# Reshaping a minibinder against a Thermosporothrix ester cyclase

A phenylalanine sitting directly after two acidic residues marks this site on the ester cyclase from Thermosporothrix, putting an aromatic ring beside negative charge. The structures and binding effects described here are computed predictions, not experimental observations.

Target sequence: MSSKAVVSQLVEAWNADDMVRFYDCFAEQCVFHSLEDFGLPPTLAGYRQIISAFVAGFSERRMTLLELVAQDERVAVLVREEGRHTGPWQGIAPTNKRVQFEEAAFYRLAHGKIVEWRLVANPAQLLHQLHS

Starting binder, 94 residues: SRDREIIKEAGRALRDPNVSPEDKNRALHSVLDVIARGDDLRFVLIQFISNNGPPYFNADIAARIARIKARLGGDPILRDALEYLLRLAREQQQ

The two are predicted to dock like this:
Amino acid sequence: MSSKAVVSQLVEAWNADDMVRFYDCFAEQCVFHSLEDFGLPPTLAGYRQIISAFVAGFSERRMTLLELVAQDERVAVLVREEGRHTGPWQGIAPTNKRVQFEEAAFYRLAHGKIVEWRLVANPAQLLHQLHS
Amino acid sequence: SRDREIIKEAGRALRDPNVSPEDKNRALHSVLDVIARGDDLRFVLIQFISNNGPPYFNADIAARIARIKARLGGDPILRDALEYLLRLAREQQQ
Repeated sequence: MSSKAVVSQLVEAWNADDMVRFYDCFAEQCVFHSLEDFGLPPTLAGYRQIISAFVAGFSERRMTLLELVAQDERVAVLVREEGRHTGPWQGIAPTNKRVQFEEAAFYRLAHGKIVEWRLVANPAQLLHQLHS
Repeated sequence: SRDREIIKEAGRALRDPNVSPEDKNRALHSVLDVIARGDDLRFVLIQFISNNGPPYFNADIAARIARIKARLGGDPILRDALEYLLRLAREQQQ
């Protein structure tokens, strides 16, 4: 399975709200480089923690691939994330506001699984929308 | 950077079951130091503390959060985030 196809499956699983399939795209020992910069463990457990919080806070979630570049075992994407703030998230009571923000992610694949992940994001973008 | 190393070390300490509650509390103070400096990571760090910190909060942590909020609370988004964190800290006091 191509590296591009694995990342496409990840996006499909997210949009289907199939979190079992979503997490199954990652190797158990995947390194999540960006998480320690934000105080989280750089492991799948840390990734489950931050993703579970977002899923609990936001419904009608959609990830749109805006750009994808793939070469060999590496994939880079620019995605648009969308959702509706329908649950408590980071101490903010649900506002029912729709949010939309962009992120870039970098993946390395081995044996049909993601083994490295790095995120470039602006976390304040989401918070500003909830208070606008 | 030094701030990022501080954050990584604090995260490791908070997750390590062999680190004493006192040392975990000290780790929380070190993350609050980074937030107080007005770093561009401060919103993420508030989330980090809200998710990992409460078992180790005490009156000193609550007082520090209150002082940070007083100084940085001109930004309403940051003020509300720090107020949430302050509520968590006050709920943990005995």

Binder helix 1 forms salt bridges from Arg4 to target Asp37, and from Arg12 and Arg15 to target Glu36. Helix 3 sets Val44 against target Phe38 and Pro123, and Phe43 against target Ala124 and Leu127. Helix 5 reaches target Gly91 and His131.

All substitutions are in the binder. Each variant is compared with the reference, the best design so far, and is carried forward only if it improves on it.

## p.Ile7Val

This variant is a poorer predicted binder than the start. Ile7, in binder helix 1, only grazes target Glu36 and Asp37, yet with valine the binder cannot be placed reliably. Such marginal contacts do not explain the loss.

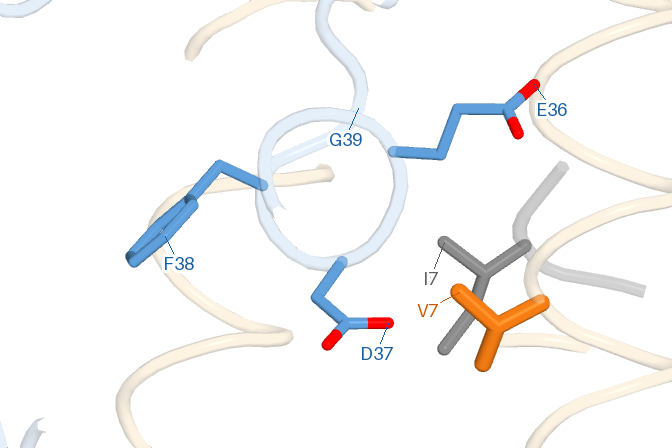
p.Ile7Val, with the old side chain gray, the new one orange, and target Glu36 through Gly39 blue. Dashes in these pictures mark polar contacts in a single prediction; a bond that most other predictions lack is treated as absent in the text.

## p.Arg15Phe/p.Ile77Leu

The pair is superior by the score and becomes the reference. In helix 1, Phe15 gives up the salt bridge to target Glu36 but still lies against Pro41, a reasonable partner for an aromatic ring. In helix 5, Leu77 keeps target His131 and releases Leu127 and His128.

The binder also shifts: its Ile7 meets target Phe38, and its Phe43 trades target Ala124 for Gln90 and Ile92. Binder Val44 leaves target Pro123, and binder Asp80 loses its hydrogen bond to His131. Neither substitution can be credited alone.

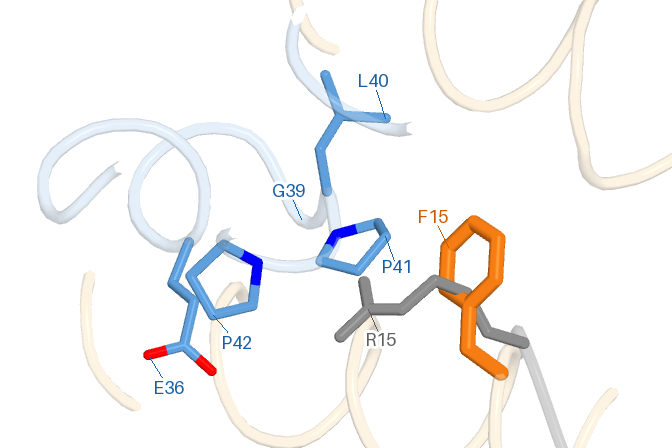
p.Arg15Phe near target Glu36, Leu40 and Pro41.

## p.Phe43Ser/p.Val44His/p.Asp75Leu/p.Leu77Val

Predicted binding is far poorer, and no dependable pose emerges. In the reference, Phe43 covers target Gln90, Ile92 and Leu127, while Val44 meets target Phe38 and Gln90. Binder Leu77 rests on target His131, which loop residue Asp75 only brushes. Replacing two hydrophobic helix 3 residues with polar ones is a plausible cause, though four changes share the result.

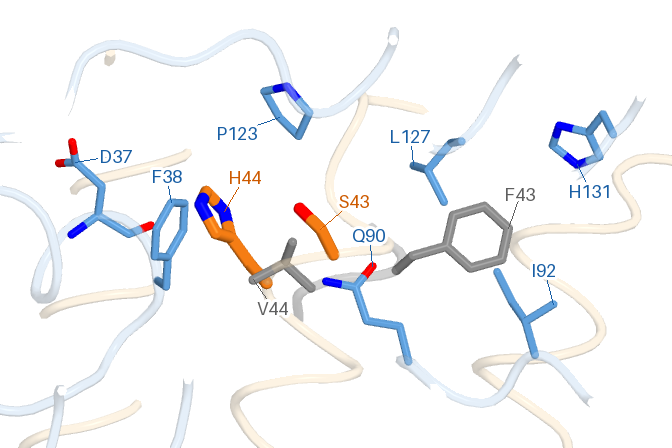
p.Phe43Ser/p.Val44His overlaid on the reference pose, with target Phe38, Gln90, Ile92 and Leu127.

## p.Phe43Tyr/p.Gln47Tyr/p.Asp75Arg/p.Arg90Glu

This combination is far inferior by the score, with no reliable placement. Binder Gln47, one turn from Phe43, normally lies against target Gln90 and hydrogen-bonds to its backbone. Binder Asp75 and Arg90 (helix 5) make little or no steady contact, so suspicion falls on the tyrosines.

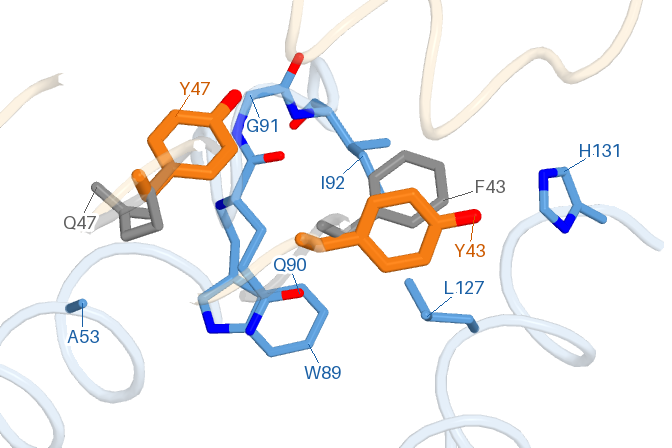
p.Phe43Tyr/p.Gln47Tyr superposed on the reference pose, beside target Trp89, Gln90, Ile92 and Leu127.

## p.Asn52Trp

Tryptophan makes a much poorer predicted binder. Asn52, in binder helix 3, hydrogen-bonds to target Gln49, whereas the variant has no trustworthy pose. The bulky indole probably cannot reproduce the small amide's interaction.

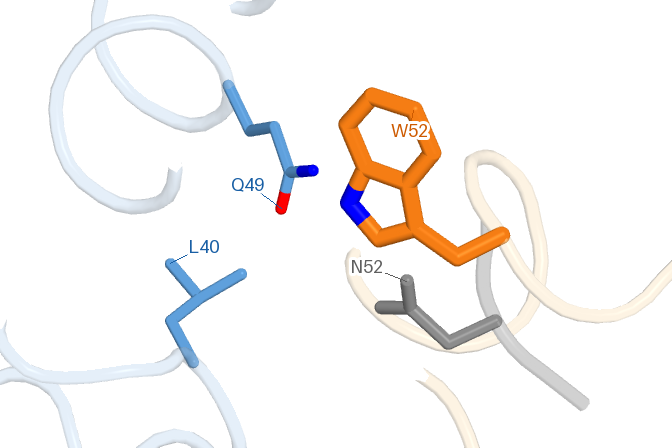
p.Asn52Trp with target Leu40 and Gln49.

## p.Phe43Tyr/p.Gln47Tyr

The two tyrosines alone are also far inferior by the score, so they suffice to unsettle the complex. A hydroxyl at binder position 43 may be unwelcome beside target Ile92 and Leu127, or a ring at 47 may forfeit the backbone hydrogen bond to target Gln90. These possibilities remain unseparated.

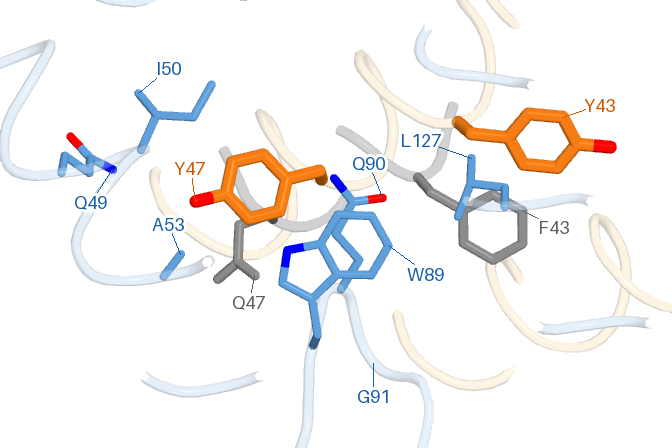
p.Phe43Tyr/p.Gln47Tyr among target Ala53, Trp89, Gln90 and Leu127.

## p.Phe43Asn

This single substitution gives a far poorer predicted binder, without a credible pose. Position 43 therefore matters in itself. A short polar amide presumably cannot replace the ring's hydrophobic surface against target Gln90, Ile92 and Leu127.

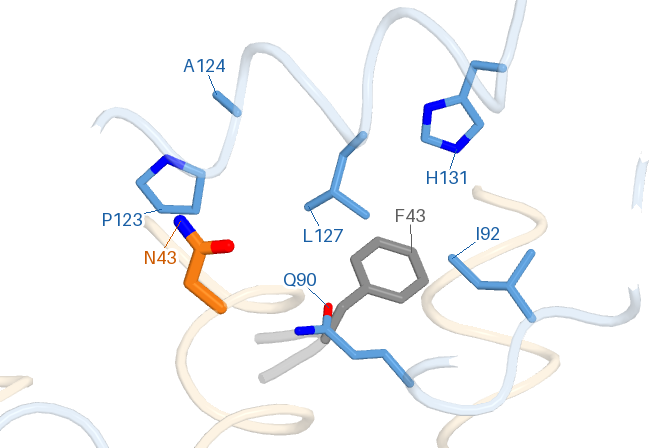
p.Phe43Asn mapped onto the reference pose, facing target Gln90, Ile92 and Leu127.

## p.Val19Leu/p.Leu41Glu/p.Val44Phe/p.Asp75Glu

The score is essentially unchanged, and the reference stays. Binder loop position 41 keeps target Phe38 but loses Pro123, and position 44 keeps Phe38 while exchanging target Gln90 for Ile50. Binder Phe15 gains target Leu40, and neither Leu19 nor Glu75 engages the target steadily. Gains and losses may cancel.

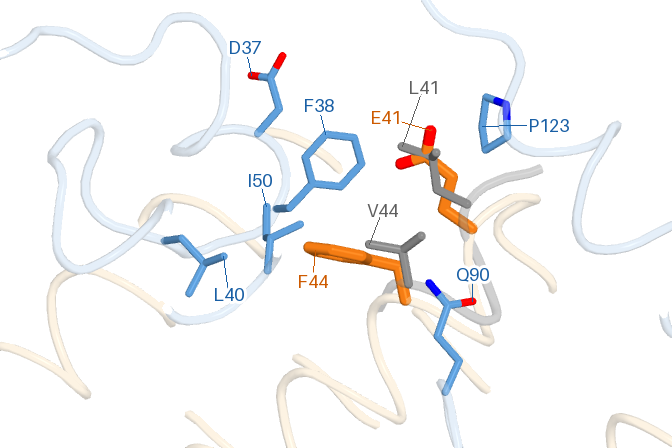
p.Leu41Glu/p.Val44Phe around target Phe38, Ile50 and Pro123.

## p.Asn51Thr

Threonine yields a better predicted binder and is carried forward. This helix 3 position loses its hydrogen bond to target Gln49 but stays packed against it. Binder Phe15 and Tyr84 gain target Leu40 and Gly91 respectively, while binder Val44 leaves Gln90. The added packing may outweigh a hydrogen bond that must compete with water.

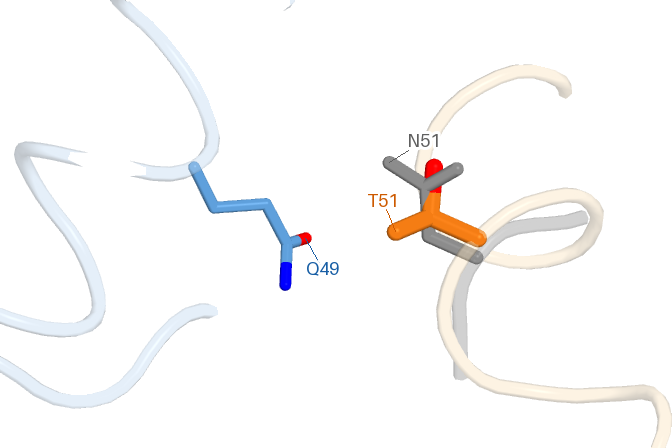
p.Asn51Thr beside target Gln49.

## p.Phe43Glu/p.Gln47Leu/p.Phe48Asn/p.Asp80Asn

By the score this variant is far inferior, and its placement is uncertain. It removes the binder's Phe43 ring, the Gln47 amide that bonds to target Gln90, and the Phe48 ring over target Gly39 and Leu40. Binder Asp80 only skims target Gly91 beforehand. Given p.Phe43Asn, the change at 43 could be enough.

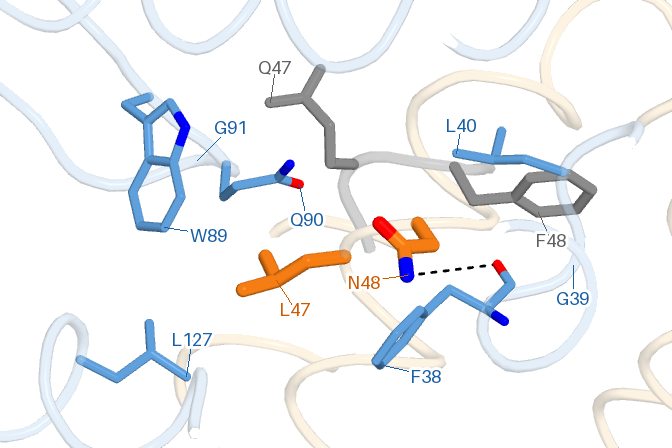
p.Gln47Leu/p.Phe48Asn with target Gly39, Leu40 and Gln90.

## p.Asp75Glu/p.Leu77Glu

The result is a much poorer predicted binder with no settled pose. Both positions lie near target His131, but only Leu77 packs against it. Since p.Asp75Glu appeared earlier in a neutral combination, replacing leucine with a charge is the likelier problem.

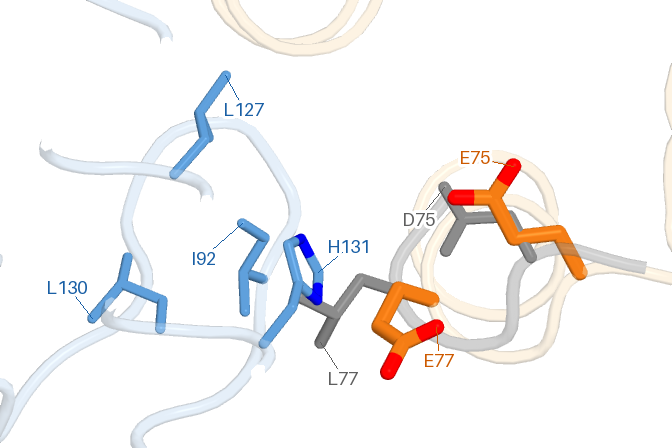
p.Asp75Glu/p.Leu77Glu near target Ile92, Leu130 and His131.

## p.Ile46Val

Predicted binding stays level, so isoleucine remains. This helix 3 side chain lightly touches target Gln90, and valine only adds a similarly faint contact with Gly91. The position appears peripheral.

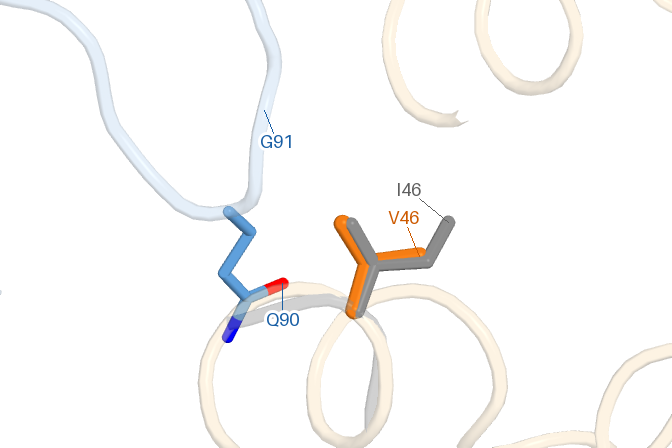
p.Ile46Val alongside target Gln90 and Gly91.

## p.Val44Met

Methionine is superior by the score and joins the reference. Like valine it contacts target Phe38, and now binder Leu45 does too, although binder Lys8 loses a salt bridge to target Asp37. The longer, flexible chain may let helix 3 fit around the ring more closely.

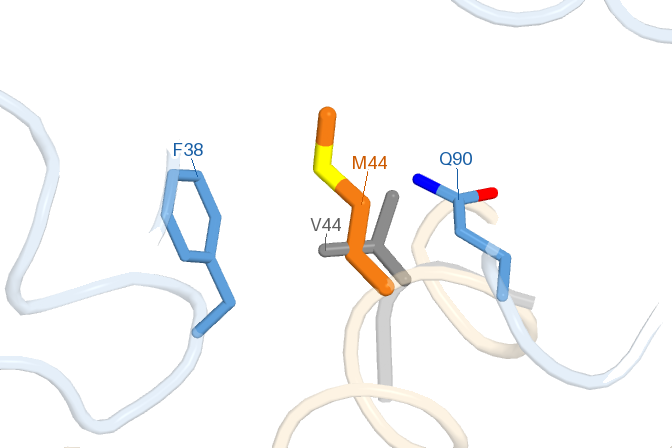
p.Val44Met with target Phe38 and Gln90.

## p.Leu41Phe/p.Asp80Gln

Together these make a better predicted binder, and both are kept. Binder position 41 moves from target Asp37 and Phe38 to Phe38 and Pro123, a suitable pair for an aromatic ring. In helix 5, where Asp80 hardly reached target Gly91, Gln80 lies against target Ile92 and hydrogen-bonds to the Ala93 backbone. Binder Gln47 loses contact with target Ala53. Either substitution could account for the gain.

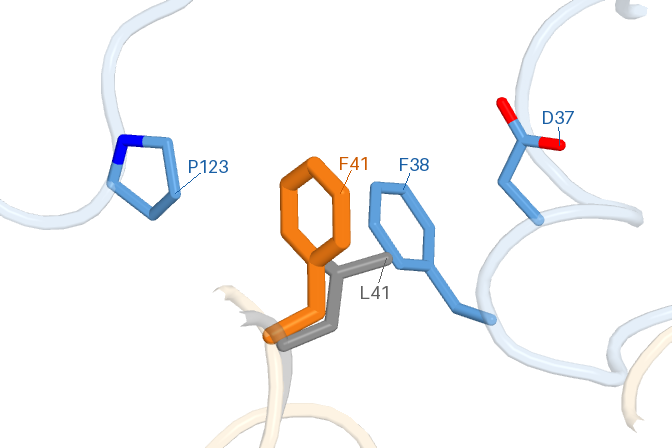
p.Leu41Phe next to target Asp37, Phe38 and Pro123.

## p.Tyr84Thr

This variant scores about the same and is not adopted. Threonine in helix 5 preserves tyrosine's contact with target Gly91 and adds a hydrogen bond to its backbone, perhaps compensating for the smaller surface.

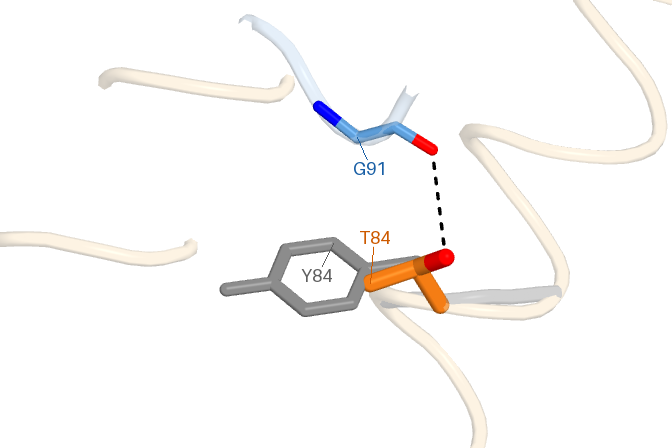
p.Tyr84Thr at target Gly91.

## p.Ile7Val/p.Lys8Arg/p.Pro17Glu/p.Phe48Leu

The set is superior by the score and becomes the reference. Its partners are unchanged: Val7 meets target Phe38, Arg8 contacts target Glu36 and forms a salt bridge with Asp37, and Leu48 covers target Gly39 and Leu40. Loop position 17 still has no lasting contact. The contacts therefore do not explain the gain. Valine at 7, unfavorable alone in the starting design, is at least tolerated in this company.

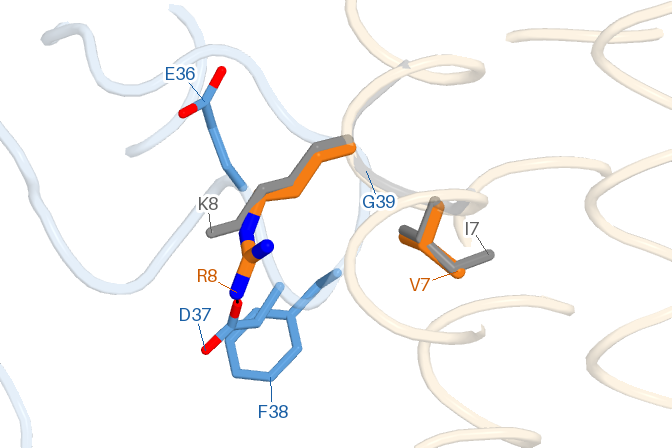
p.Ile7Val/p.Lys8Arg opposite target Glu36, Asp37 and Phe38.

## p.Met44Phe/p.Thr51Gln

This pair gives a poorer predicted binder and is dropped. Phe44 retains methionine's contacts with target Phe38 and Ile50 and adds Gln90 and Pro123, while Gln51 still meets target Gln49. Wider contact does not bring improvement here, and neither substitution can be singled out.

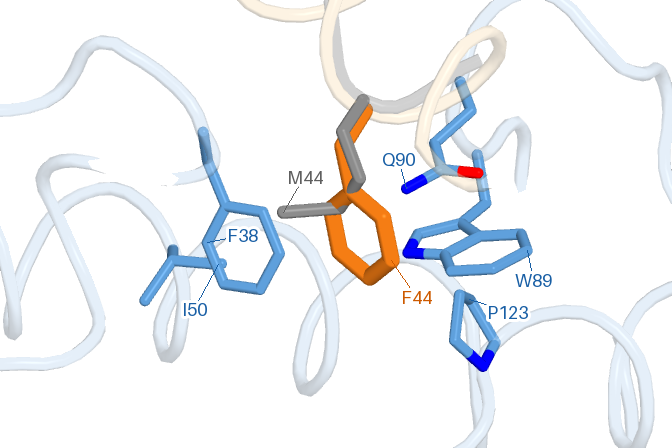
p.Met44Phe amid target Phe38, Ile50, Gln90 and Pro123.

## The resulting design

The overall best is the reference established by p.Ile7Val/p.Lys8Arg/p.Pro17Glu/p.Phe48Leu, which also carries p.Arg15Phe/p.Leu41Phe/p.Val44Met/p.Asn51Thr/p.Ile77Leu/p.Asp80Gln. It is a far better predicted binder than the start, with a confidently modelled interface.

Final sequence: SRDREIVREAGRALFDENVSPEDKNRALHSVLDVIARGDDFRFMLIQLISTNGPPYFNADIAARIARIKARLGGDPLLRQALEYLLRLAREQQQ

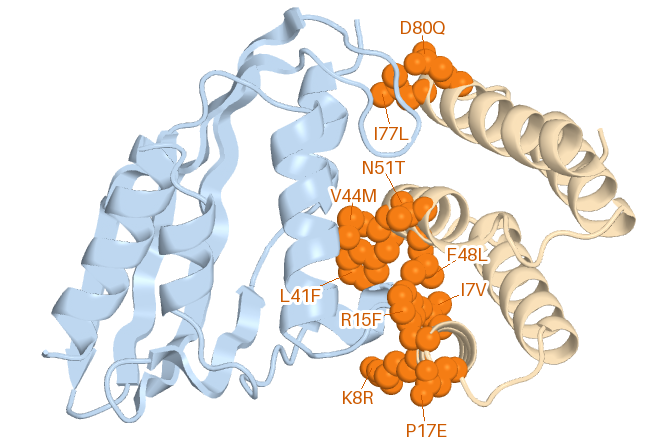
The whole final complex, with the target pale blue, the binder pale orange, and side chains that differ from the start as orange spheres.

## What this target wants

The predictions favor hydrophobic side chains around target Phe38, supplied by binder Val7, Phe41, Met44 and Leu45, with Phe15 and Leu48 covering the target's adjoining Gly39–Pro41 loop. Binder arginines at 4, 8 and 12 complement the acidic target Glu36 and Asp37.

Across the site, the favored arrangement keeps binder Phe43 against target Gln90, Ile92 and Leu127, and binder Leu77 against target Ile92, Leu130 and His131. Amides provide hydrogen bonds: binder Gln47 and Gln80 to the target backbone at Gln90 and Ala93, and binder Asn52 to target Gln49, where Thr51 also packs.

Binder positions 46 and 84 tolerate the smaller residues tried. The predictions argue most directly against a small polar residue at 43 and tryptophan at 52 and, from combined substitutions, against paired tyrosines at 43 and 47 or an acidic residue at 77.